Student: A small alanine sits among leucines and arginines on a helix of our target, a bacterial GNAT family N-acetyltransferase.

The target sequence is: MNRRPASCAQPAAPGSGPVAPGLRRPSTSTAETVLRPATEADVGAVTHCVTAAYEHYRARLGRMPAPMLQDYKEVIRRHEVFVALADQSLCGVVVLKRTEEGFLLDNVAVSPAAQGSGIGRRLLQLAEQRARAAGYDAIYLYTHEKMLENRALYARIGYEEFARRTERGLARVYLRKRLGPARLSPAC

The starting minibinder, of 65 residues, is: MDLKKPKKIYEEMMKQLDPEYRKVYKELYEQLLENAGNPEEAEFYFEVMIALYEINQKEREEKKQ

How do they meet?

Tutor: Every structure and binding outcome here is predicted by a model, and none is measured. That alanine is target A152, covered by V48, A51, L52 and I55 of the binder's third helix. On its second helix, Y21 and V24 rest against target L148. Binder E41, E47 and E59 form salt bridges with target arginines.

Student: What does the mutation I55→V do?

Tutor: It makes the design less likely to bind, by the model. Isoleucine lies against target R151 and A152, which valine, one carbon smaller, only grazes. The pose shifts, and binder E41 loses its salt bridge to target R121. The start remains the working design.

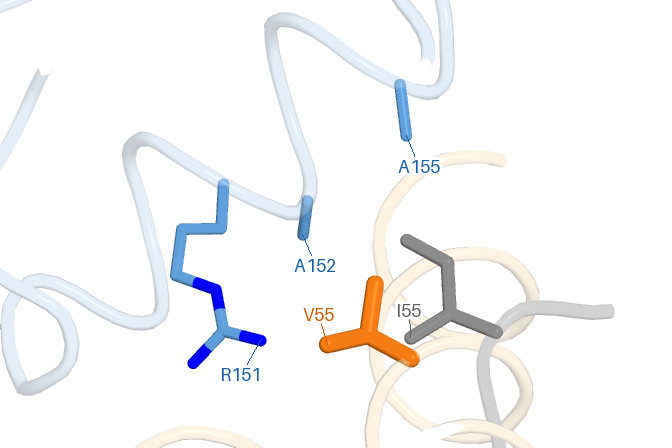
I55→V is shown with the old side chain gray, the new one orange, and target R151, A152 and A155 blue. In every panel, a dashed line is a polar contact in that particular model; the discussion ignores those that don't recur across predictions.

Student: And E20→I with E41→D?

Tutor: The model rates this pair less likely to bind, so it is dropped. Binder position 20 skims target L148 either way. As the pose moves, the shorter acid at 41 pairs with target R24 instead of R121, and binder E27 bridges to target R60. Neither mutation can be blamed alone.

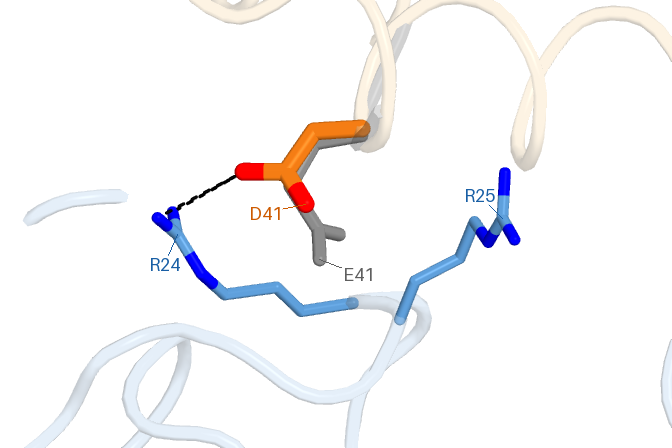
E41→D appears near target R24 and R25, with the old binder laid onto the new pose.

Student: What about E54→K?

Tutor: Binding is more likely, by the model, and this becomes the working design. Neither side chain at this third-helix position steadily touches the target, so direct contacts don't explain the gain. Elsewhere, binder F44 meets target L23, and the bridge to target R121 disappears.

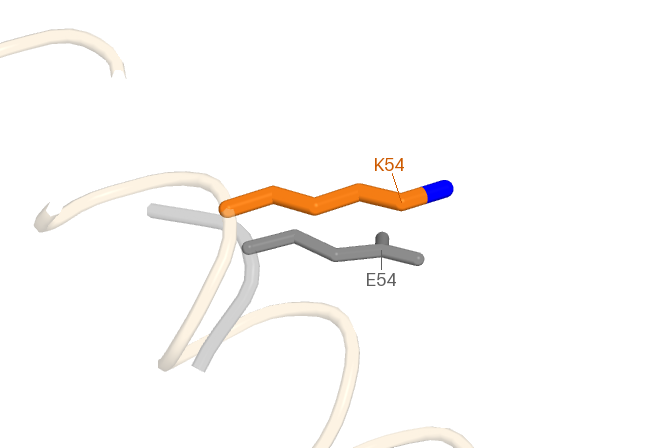
E54→K is shown with no target residue close enough to draw.

Student: How do E41→Y and A51→L fare together?

Tutor: They leave the design less likely to bind, by the model, and are set aside. Binder position 41 gives up its contact with target R24. Leucine at 51 rests on target A155 and R156 instead of A152, while binder E47 and V48 stop packing against R156. Crowding is plausible, but the trial doesn't separate the mutations.

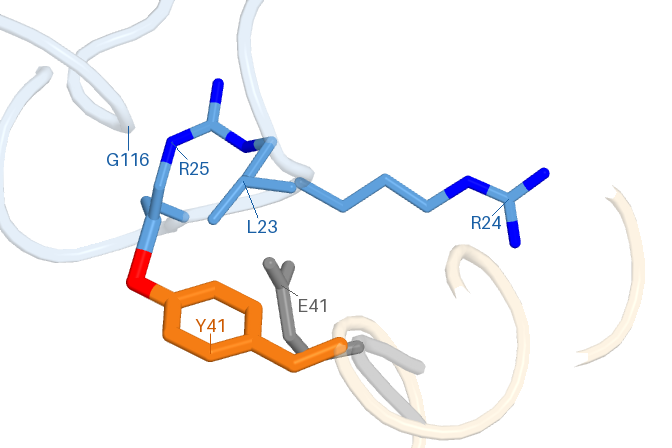
E41→Y is drawn with target L23, R24, R25 and G116, the old binder overlaid on the new pose.

Student: What does I55→V do with K54 present?

Tutor: The model finds it far less likely to bind. Valine only brushes target R151 and loses A152, the pose shifts, and binder V48 leaves target R156. Isoleucine stays, and both trials suggest its extra reach matters.

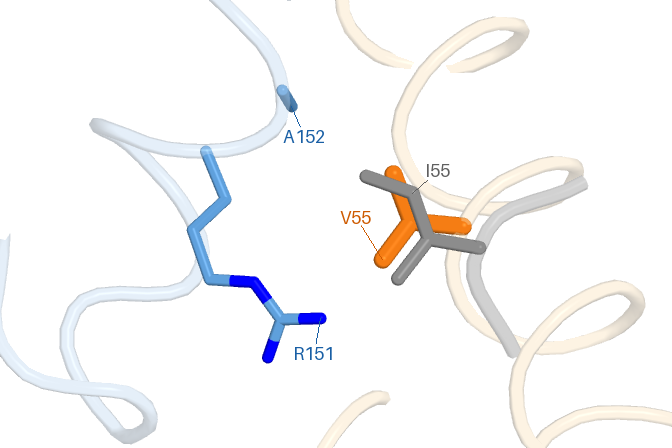
I55→V is shown beside target R151 and A152.

Student: And Y45→L with E47→D?

Tutor: This design is more likely to bind, by the model, and both mutations carry forward. Binder position 45 loses a faint contact with target R24, while D47 keeps the packing and salt bridge with target R156. Binder F44 moves from target L23 to I157, and binder E41 regains target R121. The third helix may sit better, though neither mutation earns the credit alone.

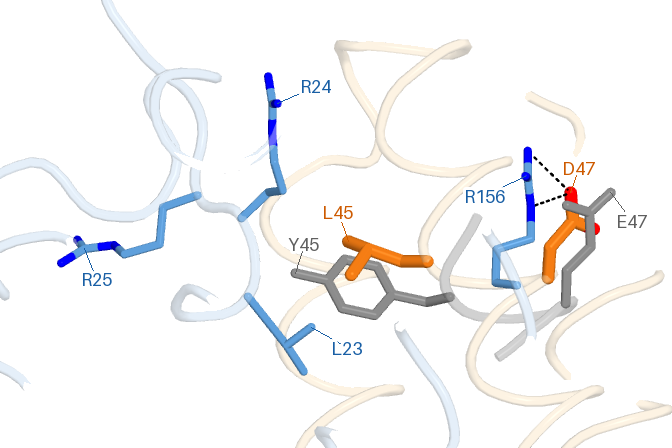
E47→D and Y45→L appear with target L23, R24, R25 and R156.

Student: What happens with V48→E?

Tutor: Predicted binding becomes far less likely, so valine stays. It nestles against target A152, L153 and R156, whereas glutamate keeps only L153, and binder I55 also loses target A152. A charge probably suits this largely nonpolar patch poorly.

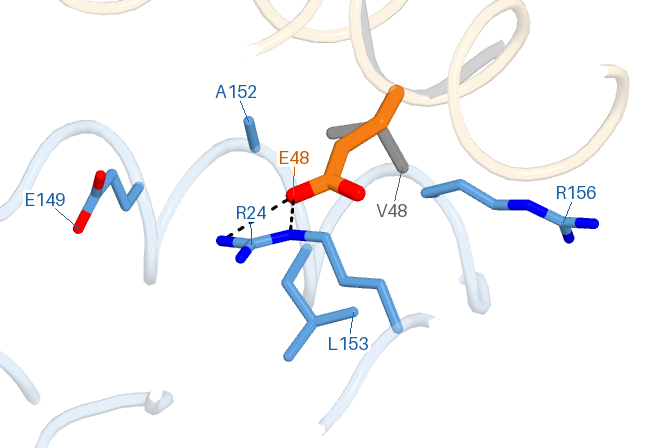
V48→E is shown among target R24, E149, A152, L153 and R156.

Student: How about Y21→D with E34→K?

Tutor: The pair is far less likely to bind, by the model, and is discarded. In the working design, Y21 leans on target L148 and binder E34 grazes target R25. The variant cannot be placed reliably, so there are no new contacts to interpret.

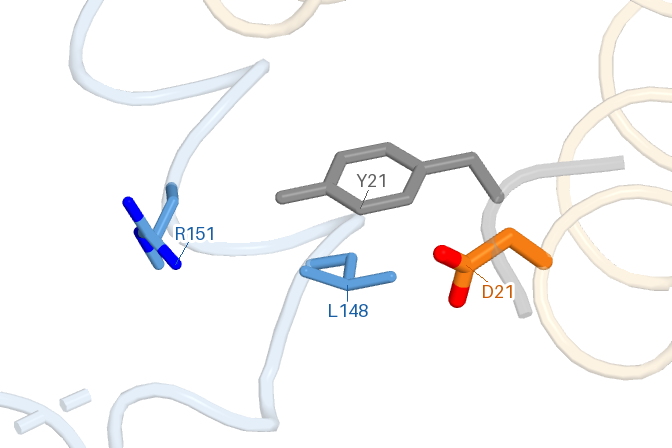
Y21→D appears near target L148 and R151, with the variant laid onto the earlier design's pose.

Student: And Y21→S with A51→E?

Tutor: By the model, binding is much less likely, and neither is kept. Serine hardly reaches target L148, which tyrosine covers. Glutamate at 51 retains target A152 and extends to A155 and R156. Either the lost ring or the added bulk and charge could be responsible.

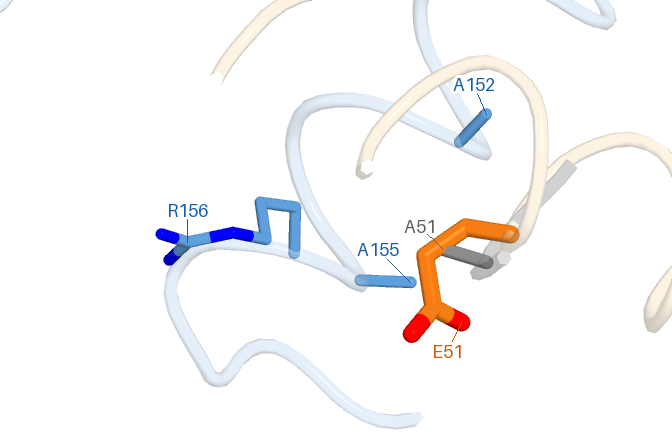
A51→E is drawn against target A152, A155 and R156.

Student: What does Y21→H do alone?

Tutor: The design is far less likely to bind, by the model. Histidine still rests on target L148, so the contacts don't explain the drop. Tyrosine stays, its larger, more hydrophobic ring perhaps a better match for leucine.

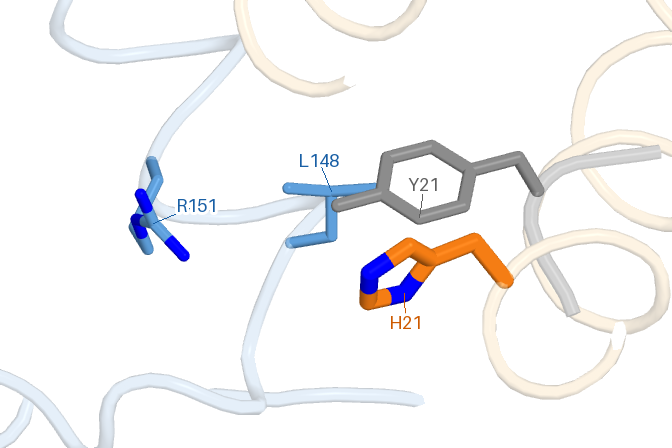
Y21→H is shown beside target L148 and R151.

Student: What about N35→Q?

Tutor: The model finds it about as likely to bind, so the working design stands. Binder N35 hydrogen-bonds to the backbone of target R24 and touches R25, while glutamine has no lasting partner. The pose shifts and binder E20 settles on target L148, possibly compensating.

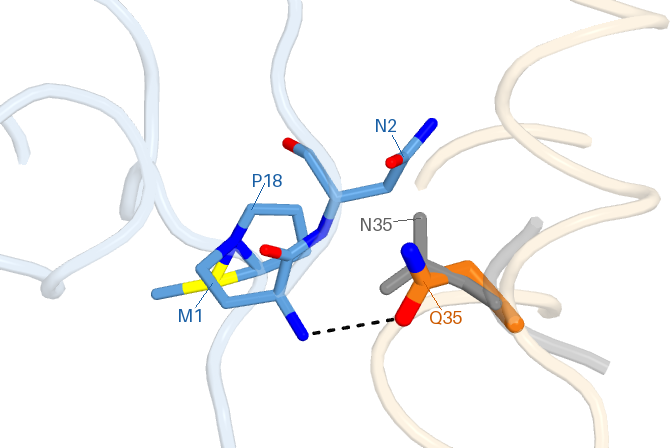
N35→Q appears with target M1, N2 and P18, the old binder overlaid on the new pose.

Student: And L28→R?

Tutor: That makes predicted binding far less likely, and leucine stays. This second-helix residue has no steady target contact, and the variant has no dependable pose, so contacts offer no explanation. Arginine might disturb the binder's own packing.

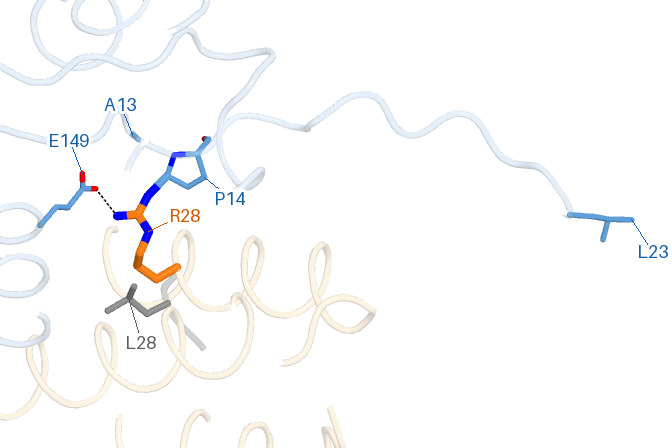
L28→R is drawn with target A13, P14, L23 and E149.

Student: How does A51→D fare?

Tutor: It is far less likely to bind, by the model, and is dropped. Binder A51 fits against target A152, but with aspartate no reliable pose emerges. Since leucine and glutamate here also appear in losing designs, this spot probably favors something small and uncharged.

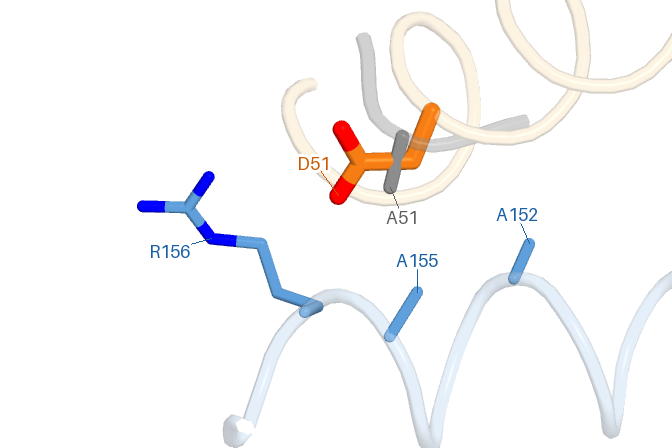
A51→D is shown with target A152, A155 and R156.

Student: What happens with Y25→L?

Tutor: The model makes it more likely to bind, and it joins the working design. Neither residue holds a target contact, but the pose shifts and binder E20 comes to rest on target L148. The benefit may be indirect, through how the second helix sits.

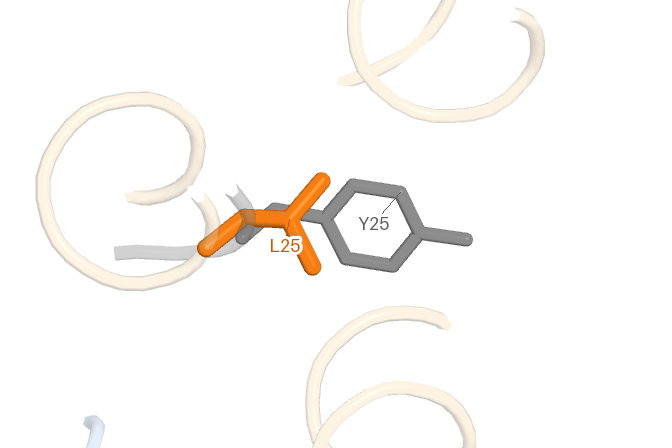
Y25→L is shown with no target residue near enough to draw.

Student: And Q31→F with L52→F?

Tutor: Together they are far less likely to bind, by the model, and neither is kept. Binder position 31 trades packing against target P21 for a glancing touch on Q115. Position 52 keeps target L148 but swaps A152 for E149. In the shifted pose, binder I55 and N56 replace E20 and V24 on target L148, and binder Y21 hydrogen-bonds to the backbone of target K146. The rings may be too bulky, but their effects can't be separated.

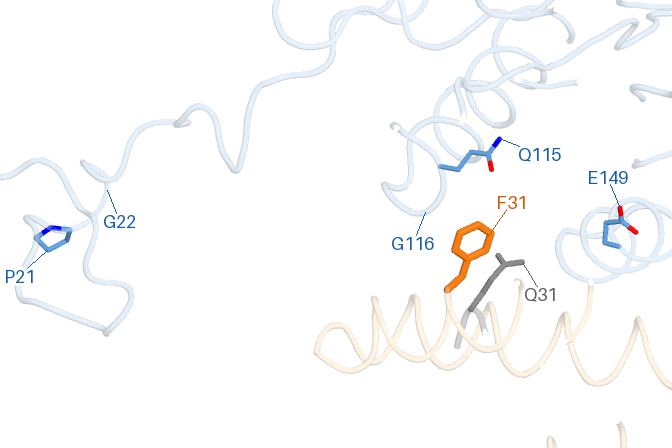
Q31→F appears among target P21, G22, Q115, G116 and E149.

Student: What does L28→W do?

Tutor: Binding is far less likely, by the model, so leucine remains. In the current working design it touches target E149. Tryptophan reaches A152 as well, but the pose moves and binder V48 loses target L153, suggesting that the large ring disrupts the central packing.

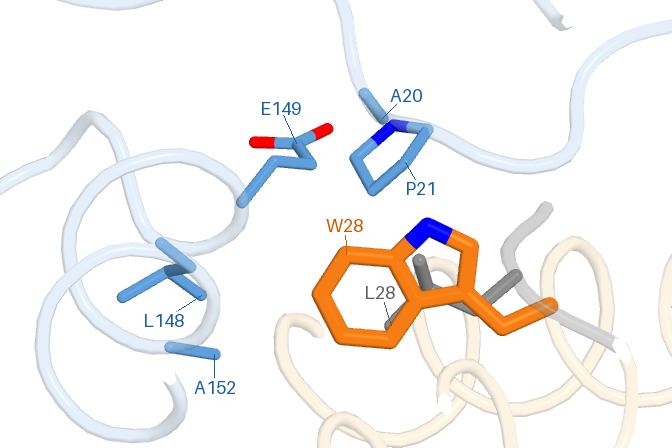
L28→W is drawn with target A20, P21, L148, E149 and A152.

Student: Which design is best overall?

Tutor: The one carrying Y25→L, Y45→L, E47→D and E54→K. By the model, it is far more likely to bind than the start, and its interface is confidently predicted.

Its sequence is: MDLKKPKKIYEEMMKQLDPEYRKVLKELYEQLLENAGNPEEAEFLFDVMIALYKINQKEREEKKQ

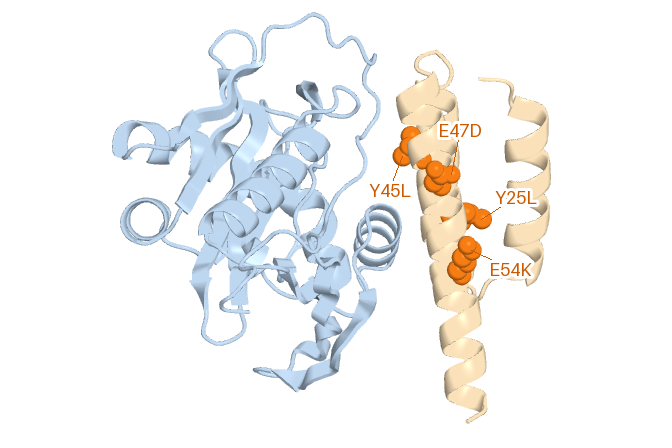
The final complex shows the target in pale blue and the binder in pale orange, with side chains that differ from the start as orange spheres.

Student: So what does this target want from a binder?

Tutor: The predictions favor a closely fitted nonpolar face over target L148, A152 and L153. On the binder, that means tyrosine at 21, valine at 48, a small alanine at 51 and isoleucine's full reach at 55, supported by V24, L28, F44 and L52. Around that face, acids meet the target's arginines: binder E27 with R60, E41 with R121, D47 with R156, and E59 with R151 and R164.

They disfavor charge at binder positions 28, 48 and 51, tryptophan at 28, and smaller side chains at 21 or 55. The predicted gains come with mutations mostly outside the direct contacts, leaving the central side chains in place.